# Design review: a minibinder for a bed bug MD-2-related protein

The target is an MD-2-related lipid-recognition domain-containing protein from the bed bug, Cimex lectularius.

Target sequence: MLTQLVLALSMLSHGMADMGPGDIWVEFVERCPNKREADLEWYIRLQKYNRSYATVSFNATLPYEFSDDLSISIAVFSKSNGAWKPNFYNFNFKGLCHSLREYNWYIFSDIAKSMNAKPQCPLPKGLYKLTNLDYMSKVSKLPSSVLPYGKFKAEGNIFNKHHKLAVCFDVYFAISPKKITRKNRL

Starting binder, 64 residues: DEDEEKFKKLNSEEKKQFSRIVLLRLKVAIQASERQGGKPVAGYSLEQLKQKYEAYKEILKALN

Computed backbone of the complex, before any changes:
Amino acid sequence: MLTQLVLALSMLSHGMADMGPGDIWVEFVERCPNKREADLEWYIRLQKYNRSYATVSFNATLPYEFSDDLSISIAVFSKSNGAWKPNFYNFNFKGLCHSLREYNWYIFSDIAKSMNAKPQCPLPKGLYKLTNLDYMSKVSKLPSSVLPYGKFKAEGNIFNKHHKLAVCFDVYFAISPKKITRKNRL
Amino acid sequence: DEDEEKFKKLNSEEKKQFSRIVLLRLKVAIQASERQGGKPVAGYSLEQLKQKYEAYKEILKALN
């Protein structure tokens, strides 16, 4: 979901020295520990089993329709000298539904069906619950090329129509160069 | 390569999304190369990046 947007856009701001074909590994996901969110209660949990299998679960009660009245920002931090350095890249999208349709509609639609929800945007108010979705099978279908290498934290923010923070979450991930497998040498 | 093998296995809507993502990444790489005076990015020359960009534009156009 958000990982596609982060990966697609994360390469702009600092003149990446090391880019190319890569493997994406999500290390951890959490609600932002030092942010006050308005409007809704929700949770998210990532469970990792191996390099090919990991699941995500979340529960959210939307108190109103989630539409293009909501805006999204993504702040990407890179890890350097043991610390998270800000401003590796920053993305701002004015419309939630527009951004989903442009970059993530297929994966968003598949996730909605997994929740027995109509794949639609605007999203009606109500309960949205996802239990143990295998997200690696969906990420594996995405392009592996032209990725920046390193360790990153993407902080996703959704702002309501009054520009108050409604949702904040941190995704920690690593991108490493692809290795030549023995199958590729035969 | 791996992206070519992935692409072959995708349905039409997945191919569209895949292509849009690659185009975005190539646009970023082209801009980075131009800002650096045409230095190669991701192991490709600026000319190679532009050629790949145009190829994916044609692929996406054909899928619509």

The site centers on target S140 to L147, a mostly loop segment that offers both nonpolar side chains and backbone groups available for hydrogen bonding. The starting binder meets it mainly with helices 1 and 2, and also reaches target M19, Y106 and K178.

All structures here are modeled, and every verdict on binding is a prediction rather than a measurement. Each mutant is built from the best design so far, called the baseline. Mutations always refer to the binder.

## The P143 loop and its surroundings

The first mutant is F18V/R25Y, both in helix 2. Binder F18 rests on target L142 and P143, while R25 hydrogen-bonds to the backbone of target P143 and S145 and lies against V146 and L147. Benchmarked against the starting design, the mutant ranks far lower for predicted binding. It has no reliable modeled placement, so its contacts cannot be read. A smaller side chain at 18 or the loss of arginine's hydrogen bonds could each be responsible.

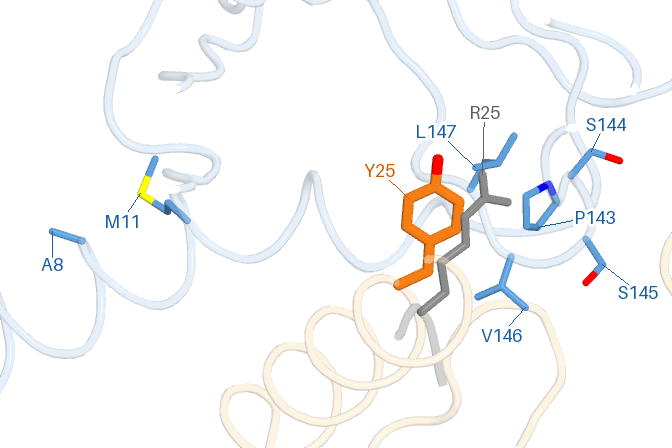
R25Y near target P143 to L147, with the old side chain in gray, the new one in orange and target residues in blue. Each close-up shows one of several predicted models, with close polar atoms joined by dashes; only those that persist from model to model count as bonds in the text.

N11S/L24P changes a loop residue and a helix 2 residue, neither in steady contact with the target. Predicted affinity rises, and the mutant becomes the baseline. The new residues make no steady contact either, but binder D3 settles against target S144 and S145, and binder Q17 against target I107. Binder R25 loses its bond to target S145. Proline may adjust the shape of the helix, though the two mutations cannot be separated.

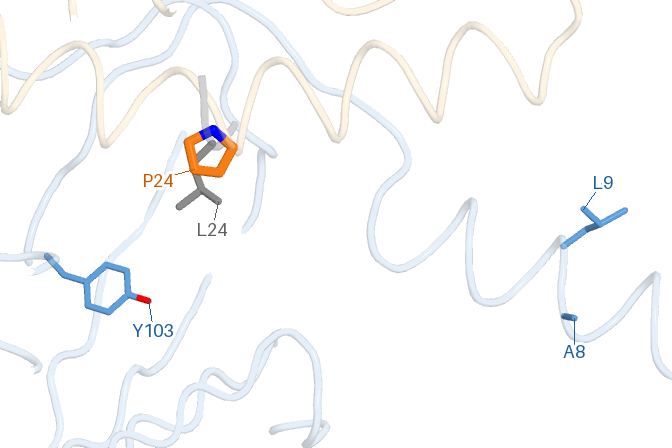
L24P with target A8, L9 and Y103.

K6D/I21S replaces a helix 1 lysine that hydrogen-bonds to target S144 and the backbone of S140 and L142, and a helix 2 isoleucine that sits on target P143. When the pair is introduced, the modeled complex is far weaker. Binder D6 has no lasting contact, while S21 still meets target P143. Aspartate cannot donate hydrogen bonds to backbone carbonyls as lysine can, and serine offers less nonpolar surface, so both probably cost something.

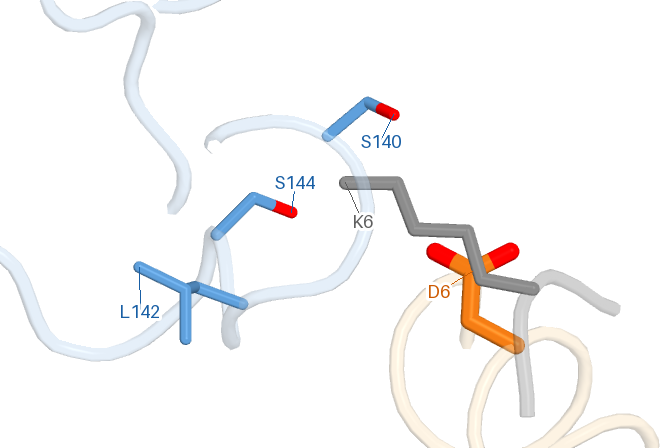
K6D with target S140, L142 and S144.

F18N/L49F alters the ring that covers target L142 and P143, along with a helix 3 leucine that has no regular target partner. The model says this greatly weakens the interface, and it finds no dependable binding arrangement. As with valine earlier, losing the large nonpolar ring is a plausible cause, although neither substitution is tested alone.

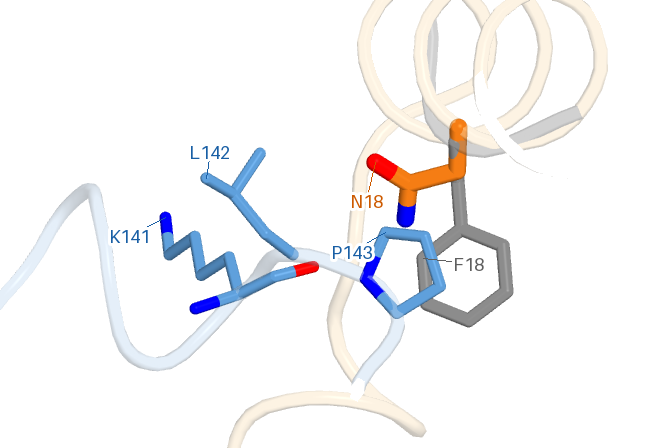
F18N, overlaid on the baseline pose, with target K141, L142 and P143.

## The Y106 and K141 edge

S11N/E14Q restores the original loop residue at a noncontacting position and neutralizes a helix 2 glutamate. That glutamate forms a salt bridge with target K141 and both touches and hydrogen-bonds to target Y106. Against the baseline, the mutant ranks lower for predicted binding. Binder Q14 keeps the tyrosine contacts but loses the salt bridge, and F18 slips off target L142. The missing charge is a likely cause, though the reversion may contribute.

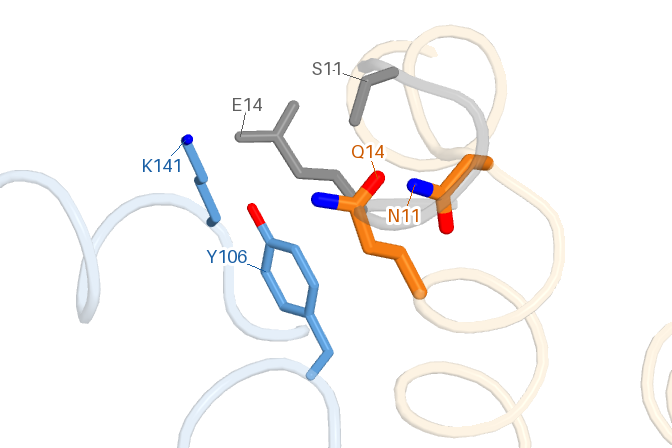
E14Q and S11N with target Y106 and K141.

S11I/E13Q puts a branched nonpolar residue at the same loop position and neutralizes binder E13, which leans on target Y106. Predicted affinity falls sharply, and the binder's position becomes uncertain. The earlier contacts do not explain so large a drop; isoleucine may disturb the turn into helix 2.

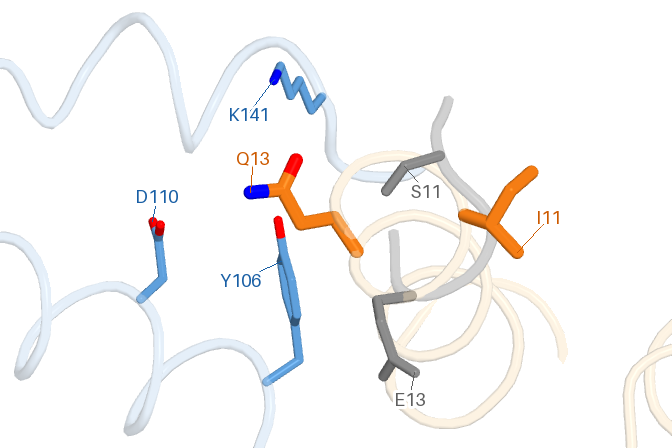
E13Q and S11I, overlaid on the baseline pose, with target Y106, D110 and K141.

## The binding faces of helices 1 and 2

V22M/R25M changes the middle of helix 2. Binder V22 touches target P143, and R25 bonds to that proline's backbone while lying against target V146 and L147. With both methionines in place, the predicted complex is tighter, and this becomes the baseline. Binder M22 stays on target P143, and M25 reaches target L12, M19, L147 and P148. Binder Q17 and I21 also gain target V6 and L9, respectively. Broader nonpolar packing, now including the target's N-terminal helix, seems to outweigh the lost hydrogen bond.

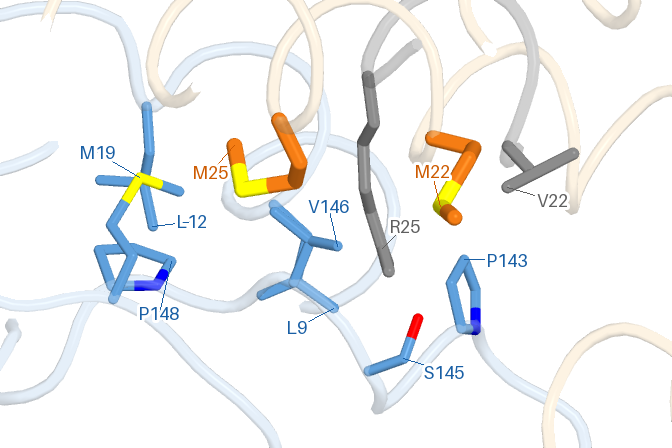
R25M and V22M with target L9, L12, M19, P143 and P148.

E14A/F18T shortens both the glutamate that engages target Y106 and K141 and the phenylalanine on target L142 and P143. The model predicts a much weaker interface. The binder shifts, with A14 retaining only packing against target Y106 and T18 only against target P143. Binder K6 also loses its bonds to target L142 and S144. Removing the salt bridge and the ring together probably loosens their neighbors too.

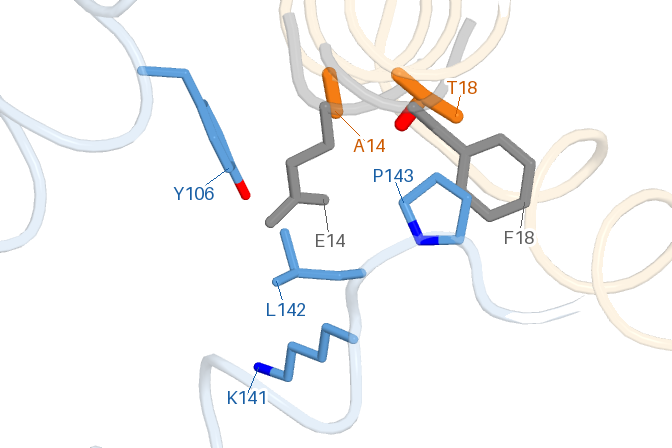
E14A and F18T with target Y106, K141, L142 and P143.

E13D/Q17A trims binder E13, which touches target Y106, and Q17, which touches target V6 and I107. The mutant ranks about level with the baseline for predicted binding and is not carried forward. Both new residues lie against target Y106, while binder M25 loses target L12. The longer side chains appear dispensable, at least in this combination.

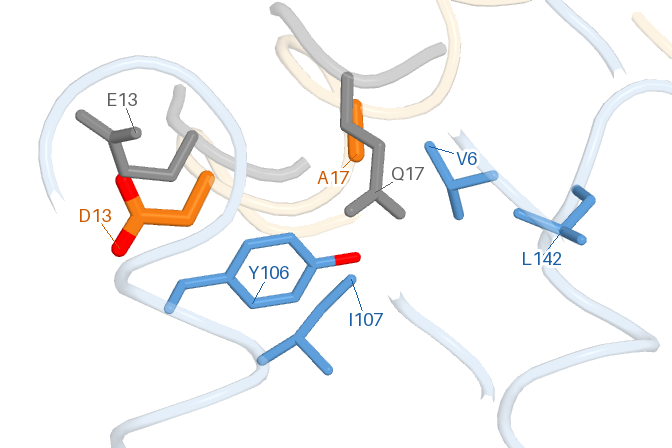
Q17A and E13D with target V6, Y106 and I107.

Q17M/I21R changes the same glutamine along with binder I21, which nestles among target V6, L9 and P143. Predicted affinity falls relative to the baseline. Binder M17 meets target N104, Y106 and I107, while R21 hydrogen-bonds to target N104 and touches L142 and P143. Neither reaches target V6 or L9, and binder P24 and M25 lose target S10 and L12. The new contacts apparently fail to make up for those lost near the target's N-terminus.

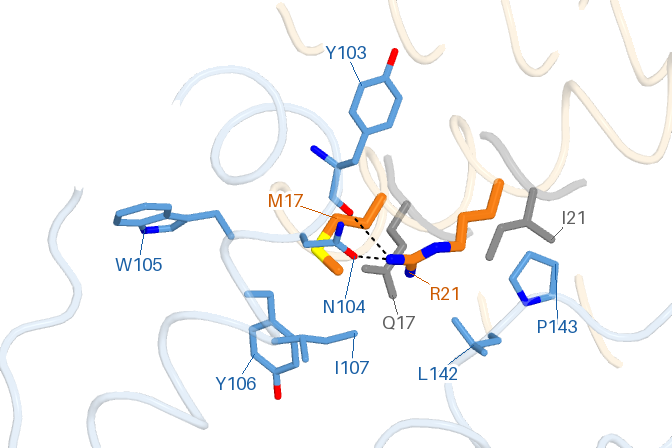
I21R and Q17M with target N104, Y106, I107, L142 and P143.

D3G/L10F removes a helix 1 side chain that lies along target P143 to S145 and hydrogen-bonds to both serines. It also enlarges the loop leucine beside target K141. When these are introduced, the predicted complex is far weaker, with no trustworthy pose. Glycine cannot replace aspartate's hydrogen bonds and may fray the helix, while phenylalanine could add crowding.

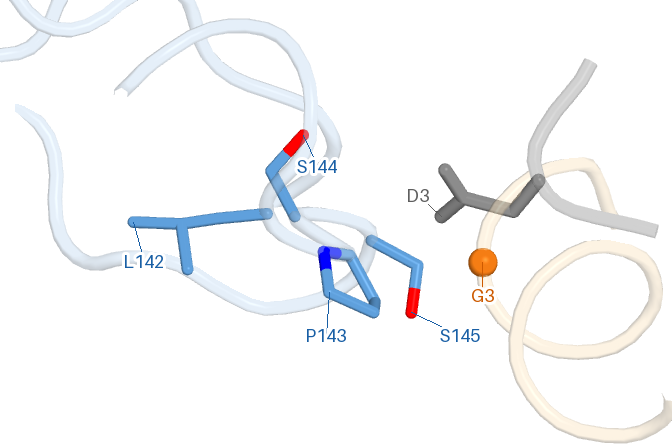
D3G with target L142, P143, S144 and S145.

I21V/A29L shortens the isoleucine that touches target V6, L9 and P143 and enlarges an alanine facing target M19. According to the model, the interface weakens greatly. The binder moves, leaving V21 on target P143 alone and L29 on target V146, and its contacts with target V6, S10 and L12 drop away elsewhere. Valine may be too short to span the two surfaces, or leucine may push the helix aside.

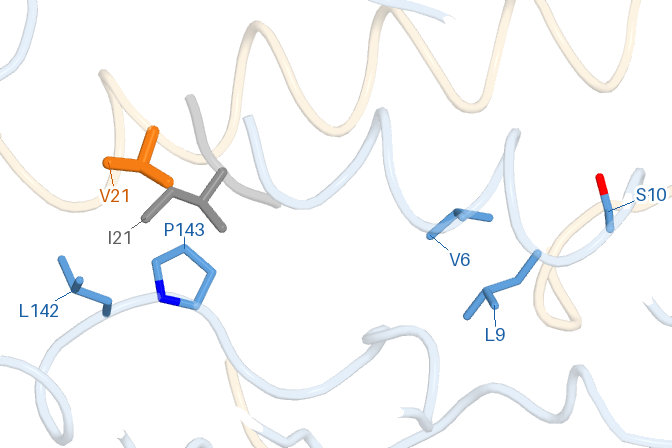
I21V with target V6, L9, S10, L142 and P143.

## Around target M19 and V146

M25T/Y44L replaces the methionine among target L12, M19, L147 and P148, and a loop tyrosine resting on target V146. Compared with the baseline, the mutant ranks lower for predicted binding. Binder T25 reaches only target V146, which L44 merely grazes. Packing lost at both positions, with no new hydrogen bond in return, is the likely reason.

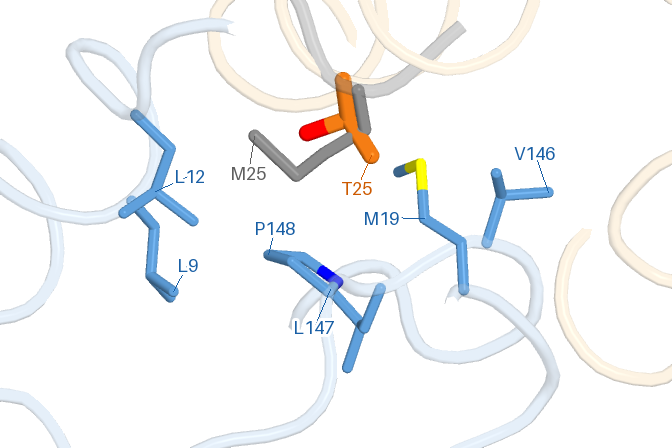
M25T with target L12, M19, V146, L147 and P148.

M25N/A32K exchanges that same packed methionine for a small amide and lengthens a helix 2 alanine that has no steady contact. Predicted affinity rises, making this the baseline. Binder N25 hydrogen-bonds to the backbone of target L9, and K32 to that of target A17. Binder L26 also gains target V146. These interactions plausibly repay the lost methionine packing, but neither mutation can be credited alone.

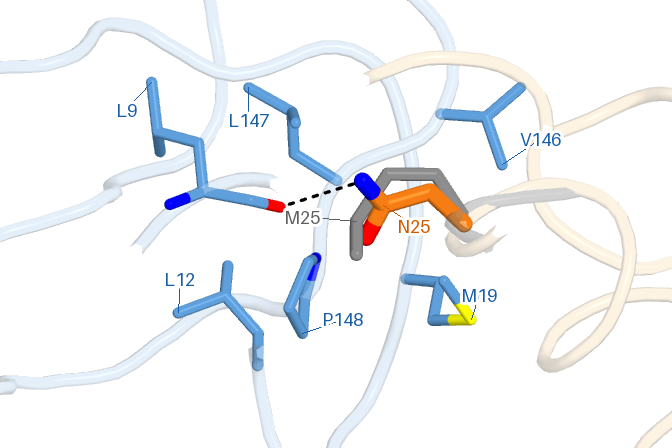
M25N with target L9, L12, M19 and V146.

E2K/V28M reverses the charge of a helix 1 glutamate paired with target K178 and extends a helix 2 valine touching target H14 and M19. With both introduced, the modeled complex is about as tight as before, and the baseline stays. Binder K2 has no stable partner, while M28 contacts target L12, M19 and P148. Either the salt bridge matters little or the new packing offsets its loss.

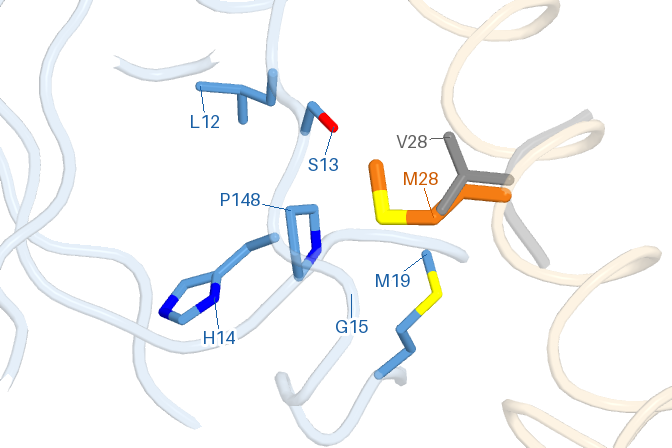
V28M with target L12, H14, M19 and P148.

K32I/Y44H replaces the lysine bonded to the backbone of target A17 and the tyrosine on target V146. The model says this weakens the interface. Binder I32 touches target M19 but has no side-chain donor, and H44 only brushes target V146. The lost hydrogen bond, the thinner packing or both may account for the decline.

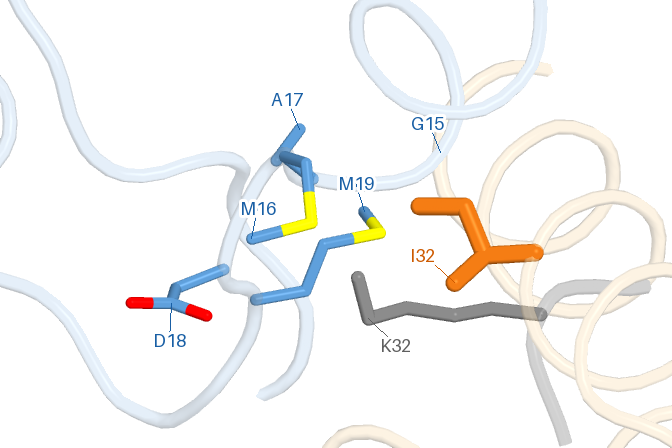
K32I with target G15 to M19.

## The interface as a whole

The best design is the M25N/A32K mutant, which ranks far above the start for predicted binding and has a confidently modeled interface. Relative to the start, it carries N11S/V22M/L24P/R25N/A32K.

Final binder: DEDEEKFKKLSSEEKKQFSRIMLPNLKVAIQKSERQGGKPVAGYSLEQLKQKYEAYKEILKALN

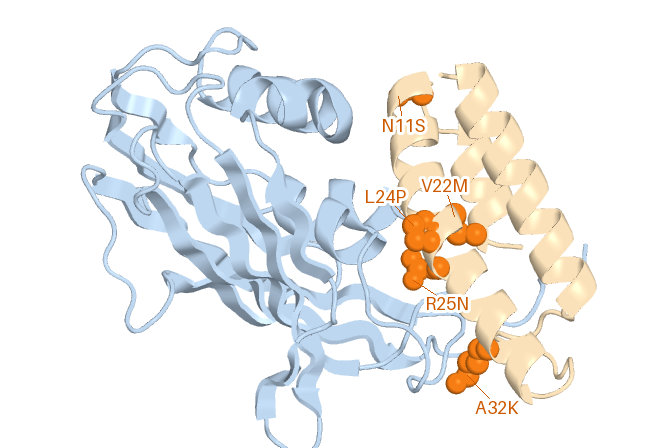
The final complex, with the target in pale blue, the binder in pale orange and side chains that differ from the start as orange spheres.

The predictions favor a nonpolar center flanked by hydrogen bonds to the target's backbone, although paired mutations make each position's role an inference. At the center, they favor a large ring at binder 18 over target L142 and P143, isoleucine at 21 spanning target L9 and P143, and methionine at 22. On one flank, binder D3 and K6 supply an acceptor and a donor for the loop around target P143, and an acid at binder 14 pairs with target K141.

On the other flank, the favored combination is N25 and K32 bonding to the target's backbone, with a small residue at binder 29 and tyrosine at 44 against target V146. Binder S11 and P24 are worth keeping together, while positions 2, 13, 17 and 28 appear to allow some variation. The predictions argue against shrinking 18 or 21, placing arginine at 21, removing or reversing the charges at 3, 6 and 14, and giving up packing without a compensating interaction.